Redesigning a nanobody against an Acinetobacter protein

The target was a tetracyclin repressor-like C-terminal domain-containing protein from Acinetobacter.

Target sequence: MEINLTQFEGTSDEIAEQIFKTIIYPMLQQMNQQDTESAKIFAFSIMWLGMGQYAQFFPTDNAKKSINLTVEKLIEKLKQQRSEFKV

Starting nanobody, numbered sequentially along the chain: QVQLVESGGGVVQPGRSLRLSCAASGSISSIDVMGWYRQAPGKQRELVASIHTVSGTTNYADSVKGRFTISRDNSKNTMYLQMNSLKPEDTAVYYCYAKDFSVLPYDDGEPYIYWGQGTQVTVSS

Folding the sequences together gives this model.
């Protein structure tokens, strides 16, 4: 099946958001309604496959560094969100 | 809260160069993408260039590839757009922008976007 990127408009990050919002996230919600463990496995699998493809563009040490920094930023944002509601 | 302040715009002759600067302040560690949009009179705002803060990967509009270069100076929290070989078609208001991708839930739909107030670039003889 050939994917036509022109049906999604914007920068590459905007296209990724649109695909996630319209396809991936609804599938996660449907799986979670049926079986939360299946939803967790799906979410992890999407994350792993995405990280693997991203890493292919860089030397291994650079990919590791970039991925680690991204994880640190994600966790910090999550802590701020949770801390704001609990404080 | 992120504040963006542009500078470096002006009036130049075709073929000349300009360097735009965008100084960022506030909660800048949360910013995932920075870049430049431009808007010419009577036209829609269009992406010129962007840079992802973690990977350093850059993206350019086809109309500026090979002529414009985006870069960052992390020590000064400043982003630059070097604009070479300017053409009359490059005449526009240039806006610095920054995106903060939301963590949760994604069904909110949109990243937080911060805009500068714009700087005019005019290329004419």
């Amino acid at each position: 099946m050939e994917i036509n990127l022109t049906q999604f408009e914007g920068t590459s990050d905007e296209i990724a958001e649109q695909i996630f919002k319209t396809i991936i996230y609804p599938m996660l919600q449907q799986m979670n309604q049926q079986d939360t463990e299946s939803a967790k496995i799906f979410a992890f699998s999407i994350m792993w496959l995405g990280m693997g493809q991203y890493a292919q563009f860089f030397p291994t040490d650079n990919a590791k560094k970039s991925i680690n920094l991204t994880v640190e930023k994600l966790i910090e944002k999550l802590k701020q969100q949770r801390s704001e509601f609990k404080v | 809260q992120v504040q963006l302040v542009e500078s470096g715009g002006g009036v130049v002759q075709p073929g000349r160069s300009l360097r735009l600067s965008c100084a960022a302040s506030g909660s800048i560690s949360s910013i995932d993408v920075m870049g430049w949009y431009r808007q010419a009179p009577g036209k829609q705002r269009e992406l010129v260039a962007s840079i992802h803060t973690v990977s350093g990967t850059t993206n350019y509009a086809d109309s500026v590839k090979g002529r414009f270069t985006i870069s960052r100076d992390n020590s000064k929290n400043t982003m630059y757009l070097q604009m070479n070989s300017l053409k009359p078609e490059d005449t526009a208001v240039y806006y610095c922008y920054a995106k903060d991708f939301s963590v949760l839930p994604y069904d909110d739909g949109e990243p937080y976007i911060y805009w500068g107030q714009g700087t005019q670039v005019t290329v004419s003889s």

Nothing here was measured in an experiment; all structures and binding effects are computational predictions.

Binding by the first mutant, S55->E/F101->N/D107->I/G109->W, was predicted to trail that of the starting nanobody. The replacements put an acid in CDR2 and reworked CDR3, but neither molecule had a reliable pose, so no contact could explain the drop. The starting design remained the template, the best design so far and the one to build on.

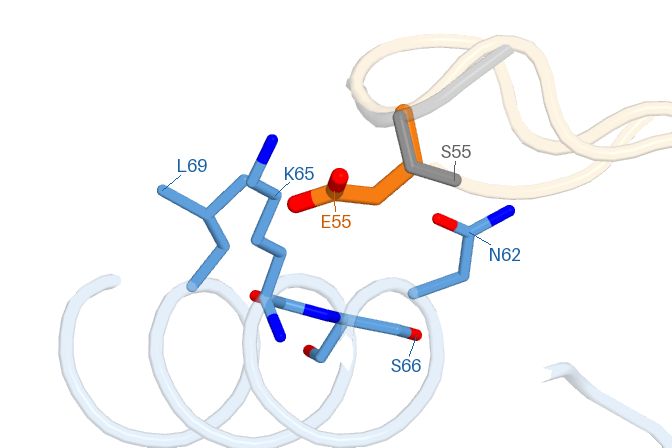
S55->E near target N62, K65, S66 and L69, with the old binder laid onto the new pose, the old side chain gray, the new one orange and target residues blue. Dashes in these pictures mark polar contacts in a single prediction; the text counts only contacts that most of the models share.

Against the target, the S30->G/F101->W form performed worse than the template in the prediction. It removed a small side chain from CDR1 and enlarged a ring in CDR3. The binder's placement stayed uncertain, leaving the cause open.

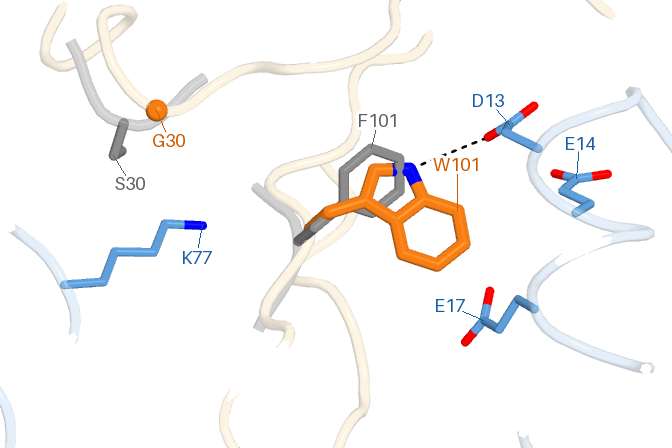
S30->G/F101->W, with target D13, E14, E17 and K77.

For the binder carrying Y106->T, the computed association was on par with the template's. Trading this CDR3 ring for a small polar group produced no dependable pose either, and the replacement was not kept.

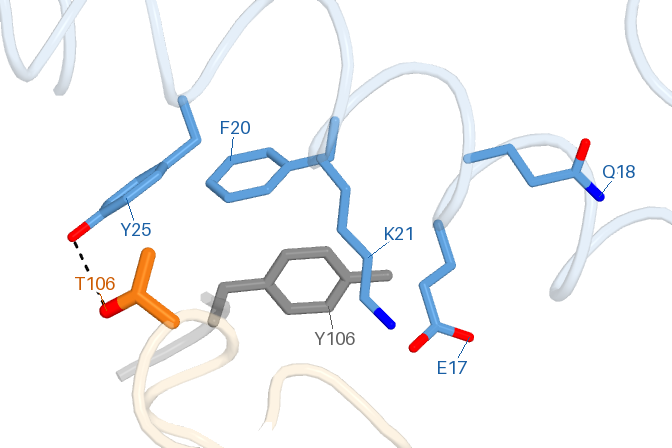
Y106->T, with target E17, Q18, F20, K21 and Y25.

For the I31->V/H52->S variant, predicted binding deteriorated. Both side chains shrank, one in CDR1 and one in CDR2, but there was still no trustworthy interface to interpret.

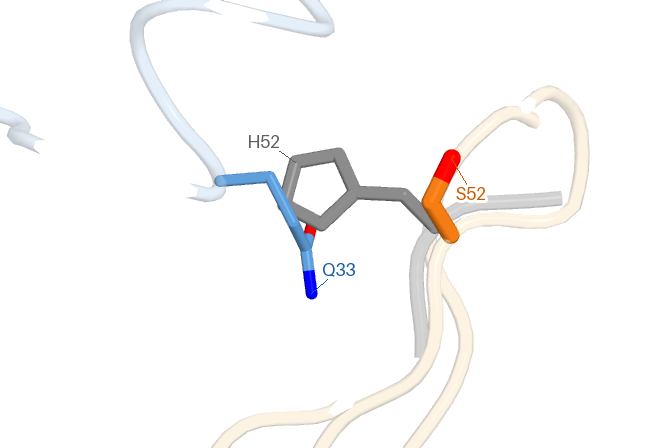
H52->S near target Q33, with the old binder laid onto the new pose.

As far as modelled binding went, S30->N/T53->I was beneficial. A credible pose now emerged. In CDR1, N30 lay against target K77, made a backbone hydrogen bond to it and hydrogen-bonded to target Q80, while I53 in CDR2 just grazed target K73. Asparagine's amide suits such a polar patch, though either replacement could have settled the pose. This became the template.

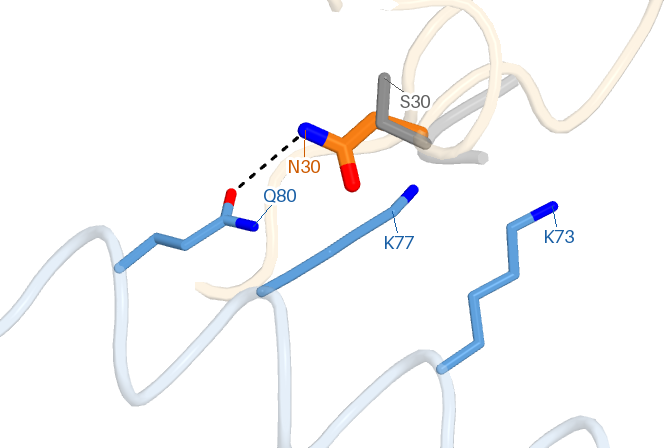
S30->N, with target K73, K77 and Q80.

Versus the new template, S29->Y/Y97->N was predicted to bind worse. S29 in CDR1 had only brushed target K73, and Y97, at the base of CDR3, had no lasting target contact. The pose nevertheless became uncertain, which those sparse contacts did not explain.

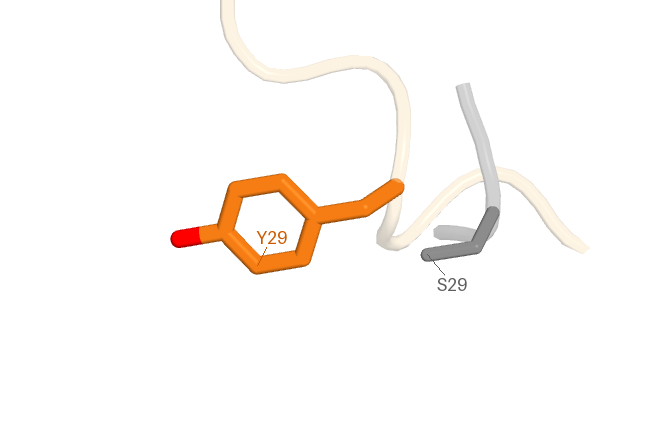
S29->Y, with no target residue close enough to be drawn.

Computed binding by the CDR3 mutant K99->Y/L104->Y/Y106->E/D107->F fell far behind the template's, and no clear pose survived. K99 had formed salt bridges with target D13 and E14. L104 had rested on target Q81, Y106 had covered target F20 and K21, and D107 had skimmed target Y25. Removing a positive charge from an acidic patch was a plausible cause, but it was not tested alone.

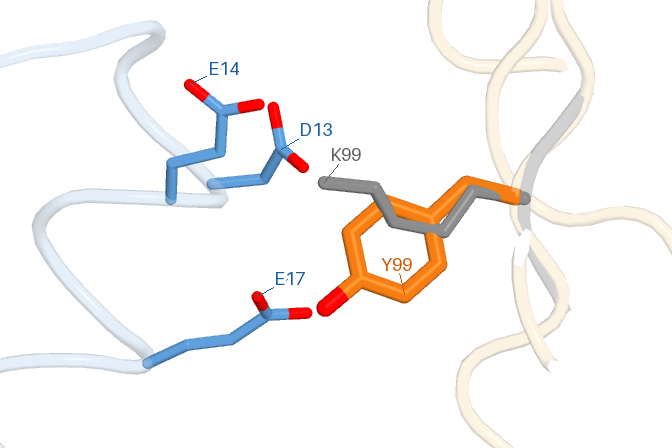
K99->Y near target D13, E14 and E17, with the variant laid onto the earlier design's pose.

The S29->T/Y97->R form was predicted to perform about as well as the template. T29 gained a backbone hydrogen bond to target K73, R97 paired with target E14, and binder S55 picked up target F58. Meanwhile CDR1 lost the backbone bonds from N30 to target K77 and from I31 to target K73, along with the salt bridge from D32 to that same K73. Gains and losses apparently cancelled, and the template stood.

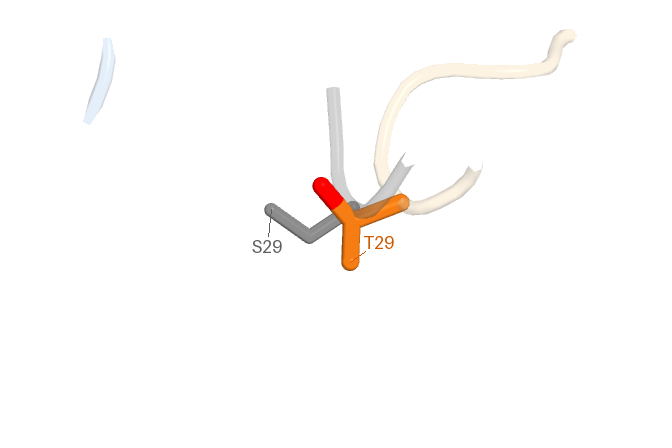
S29->T, with no target residue near enough to appear.

With N30->S/S55->T, the modelled association was disfavored relative to the template. N30 had engaged target K77 and Q80, and S55 in CDR2 had sat against target Y54. The mutant had no reliable pose, perhaps because both loops were disturbed at once.

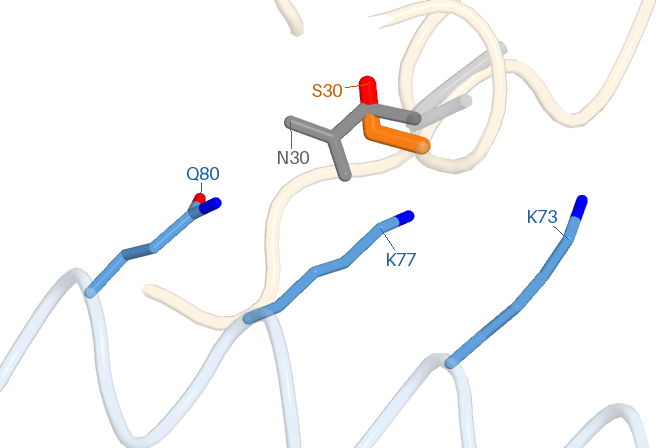
N30->S, with target K73, K77 and Q80.

For the V54->I/P111->V variant, predicted binding was essentially unchanged. The longer I54 in CDR2 extended its packing from target S66 to L69, T70 and K73 as well. In CDR3, V111 only grazed target E17, where proline had packed. One change may have offset the other, and neither was kept.

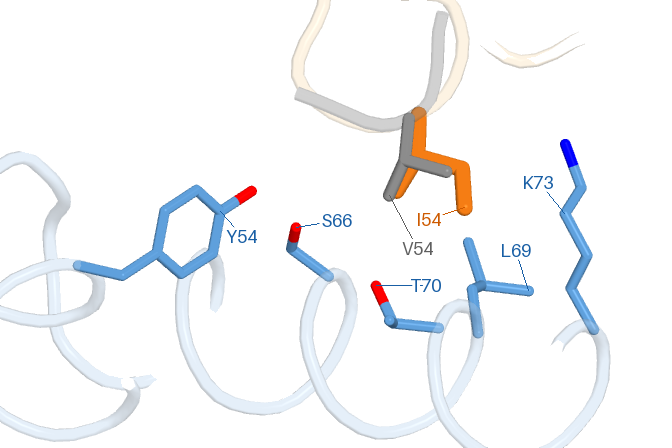
V54->I, with target Y54, S66, L69, T70 and K73.

On its own, V33->I was beneficial for computed binding. Valine at this CDR1 position had hardly reached target D13, whereas isoleucine packed against it. In CDR3, P105 also gained packing on target F20, and Y106 on target Y25. The extra carbon probably filled a gap and helped seat the neighboring loop. This mutant became the template.

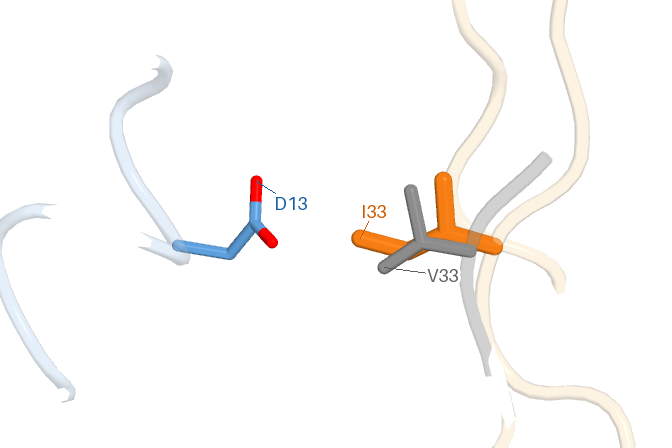
V33->I, with target D13.

Versus that template, S55->D was predicted to bind far worse. Serine had nestled against target Y54 and F58, and with aspartate the pose was no longer dependable. A charge beside aromatic rings can be costly to strip of water, and this template may have been unable to position it for a compensating bond.

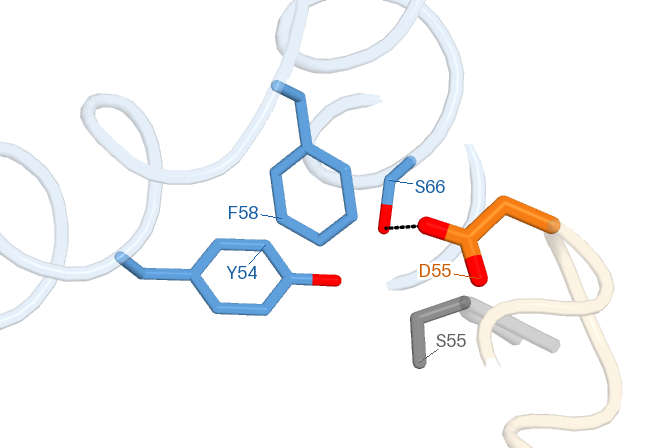
S55->D, with target Y54, F58 and S66.

Binding by the S29->W/N30->S/S55->D/S102->P variant was predicted to surpass the template's. Where serine had merely brushed target K73, W29 made a backbone hydrogen bond to it and spread over target E76, K77 and Q80, whose long side chains offer a ring plenty of surface. S30 gave up asparagine's bonds and only lightly touched target K73 and K77. P102 in CDR3, like the serine before it, had no steady contact.

D55 now hydrogen-bonded to target Y54 and packed on Y54 and F58. Since the same aspartate had been very harmful alone, its value evidently depended on its companions, possibly on W29 steadying the pose. All four replacements entered the template.

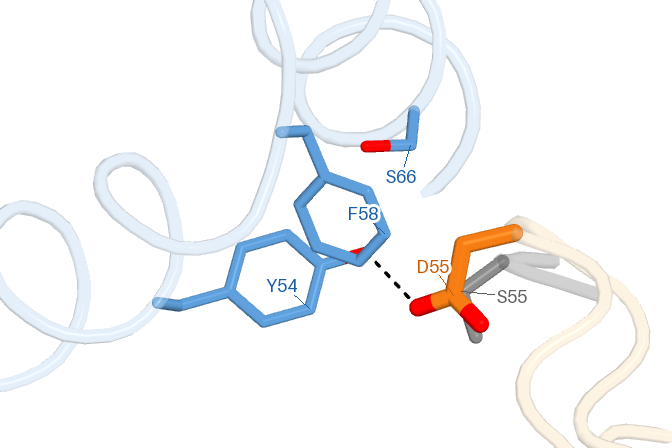
S55->D, with target Y54, F58 and S66.

Against the target, the F101->I/Y106->T form performed better than the template in the model. I101 kept the backbone bond to target K77 but lost phenylalanine's packing on target D13. T106 left target Y25 and just reached target Q81. Nearby, P105 took over Y25 and L104 gained target L78, although W29 lost its backbone bond to target K73 and V54 lost target L69. Shedding two rings may have let CDR3 settle differently. Y106->T had been neutral in the starting design, but that different setting could not apportion the credit here. Both were carried forward.

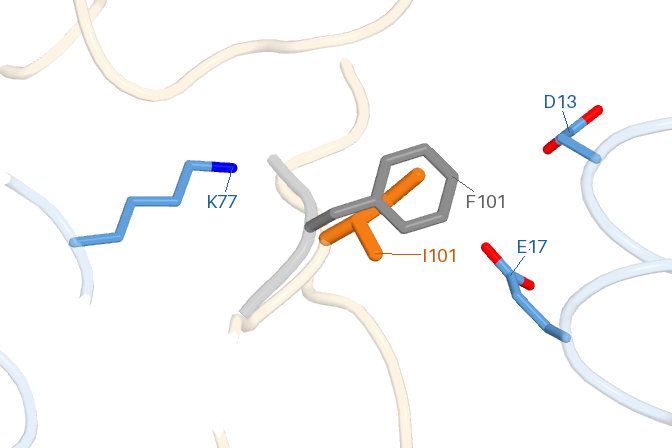
F101->I, with target D13, E17 and K77.

For the binder carrying D32->W/V103->S/P105->M/P111->Y, predicted association was strongly disfavored, with no clear pose. D32 had formed salt bridges with target K73 and K77. V103 had packed on target L74 and K77 and bonded through its backbone to Q81, P105 had leaned on target Y25, and P111 had grazed target E17. Losing charge pairing and nonpolar packing together was probably too much.

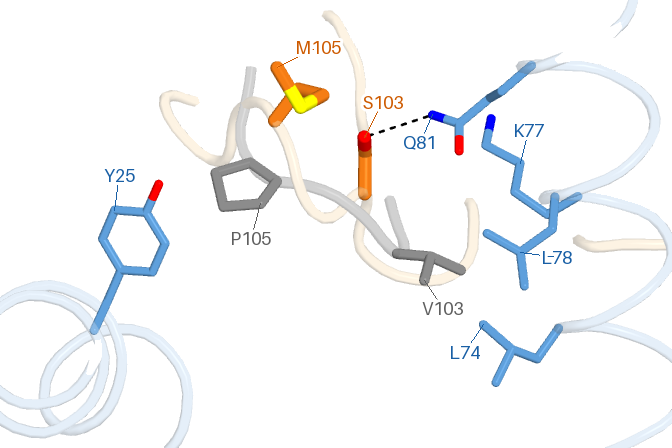
V103->S and P105->M, with target Y25, L74, K77, L78 and Q81.

For the D32->E/I33->D variant, computed binding deteriorated sharply, and the pose again became uncertain. Glutamate kept the charge that had paired with target K73 and K77 but changed its reach. Aspartate put a negative charge where I33 had packed on target D13, itself negative. Repulsion there seemed likely, though the longer acid could also have contributed.

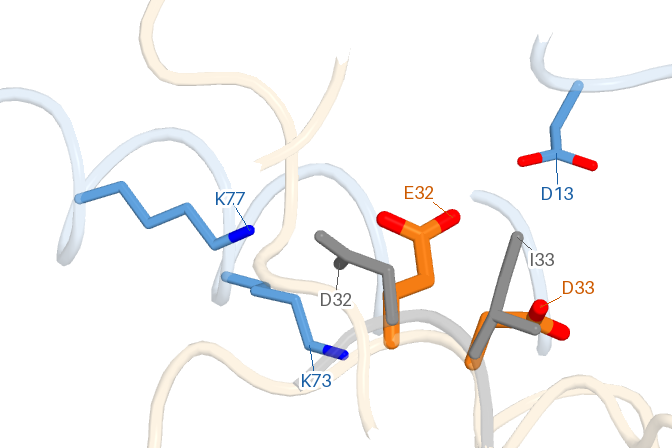
D32->E/I33->D near target D13, K73 and K77, with the variant laid onto the earlier design's pose.

In terms of predicted binding, L104->Y/Y112->I was beneficial. Leucine had packed on target L78 and Q81, with a backbone bond to Q81. Tyrosine instead lay against target F20, K21 and Y25, where two rings and a lysine's carbon chain suit an aromatic partner. Position 112 in CDR3 had no steady contact before or after, so Y104 was the likelier contributor, even though it had also appeared in a much poorer mutant that lacked K99. The pair joined the template.

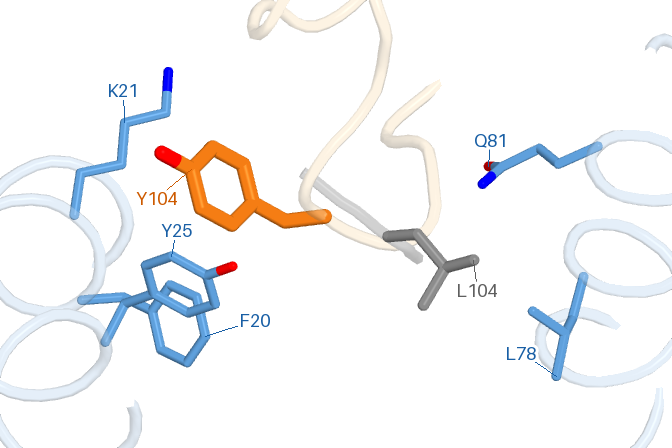
L104->Y, with target F20, K21, Y25, L78 and Q81.

Versus this template, D55->T/Y104->L was predicted to bind far worse. T55 still touched target Y54 but lost the hydrogen bond and the packing on F58, and L104 found no steady partner. Binder K99 also lost its salt bridge to target E17, and V103 its backbone bond to target Q81. New packing of V54 on target S66 and P105 on target F20 evidently did not compensate for weakening both aromatic patches.

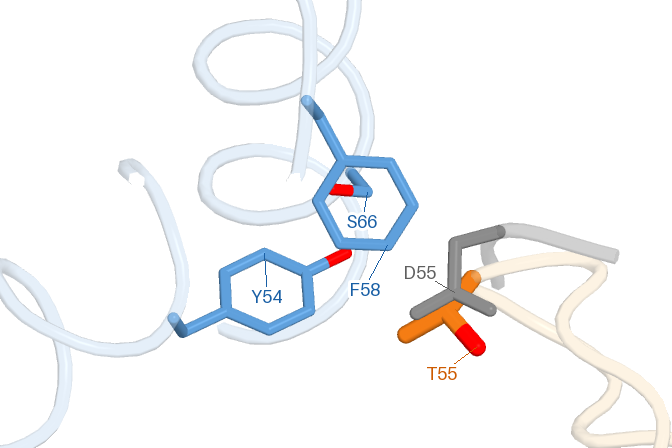
D55->T, with target Y54, F58 and S66.

Modelled binding by the D100->P/G109->I variant lagged far behind the template's, and no reliable pose remained. In CDR3, D100 had formed a salt bridge with target K77, and G109 a backbone hydrogen bond with target K21. Proline removed the charge, and both replacements restrict the backbone, so the loop may have lost its shape as well.

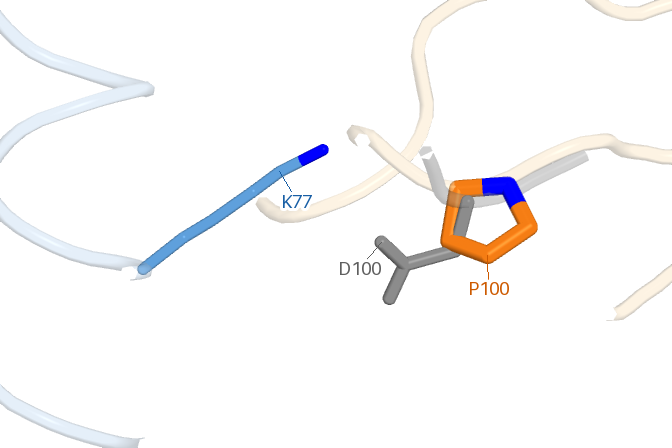
D100->P near target K77, with the variant laid onto the earlier design's pose.

The best design overall was the template that emerged from L104->Y/Y112->I. It carried S29->W/V33->I/T53->I/S55->D/F101->I/S102->P/L104->Y/Y106->T/Y112->I, with position 30 back at serine. It had a confidently modelled interface and was predicted to bind far better than the start.

Final sequence: QVQLVESGGGVVQPGRSLRLSCAASGSIWSIDIMGWYRQAPGKQRELVASIHIVDGTTNYADSVKGRFTISRDNSKNTMYLQMNSLKPEDTAVYYCYAKDIPVYPTDDGEPIIYWGQGTQVTVSS

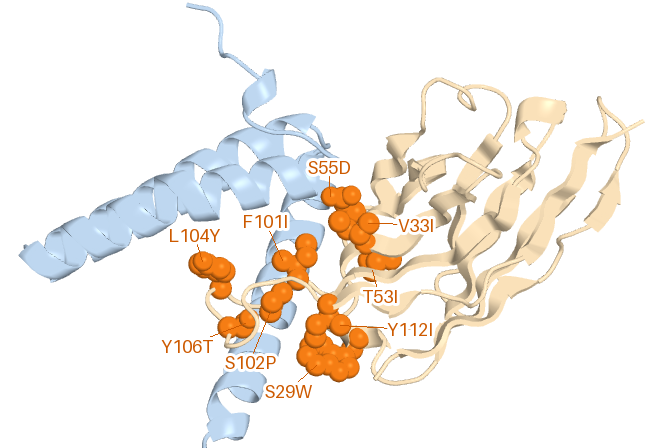
The whole final complex, with the target pale blue, the binder pale orange and side chains that differ from the start as orange spheres.

For this target, the predictions favored matching charges to its basic and acidic patches. Binder D32 paired with target K73 and K77, D100 with K77, E110 with K21, and K99 with D13 and E17. Backbone hydrogen bonds added to these, from binder S30 and I101 to target K77, I31 to K73, V103 to Q81 and G109 to K21.

They also favored well-placed packing: tryptophan at binder position 29 over target E76, K77 and Q80, isoleucine at 33 against D13, valine at 103 on K77 and L78, and tyrosine at 104 on F20, K21 and Y25, with P105 alongside. Aspartate at binder position 55 suited target Y54 and F58, but only once other replacements accompanied it.

The predictions argued against removing the charges at binder positions 32, 99 and 100, placing an acid at 33, or replacing G109 with a bulky residue, although each warning came from mutants with several replacements. Added contacts were not enough in themselves, since predicted binding stayed level when others were lost in exchange.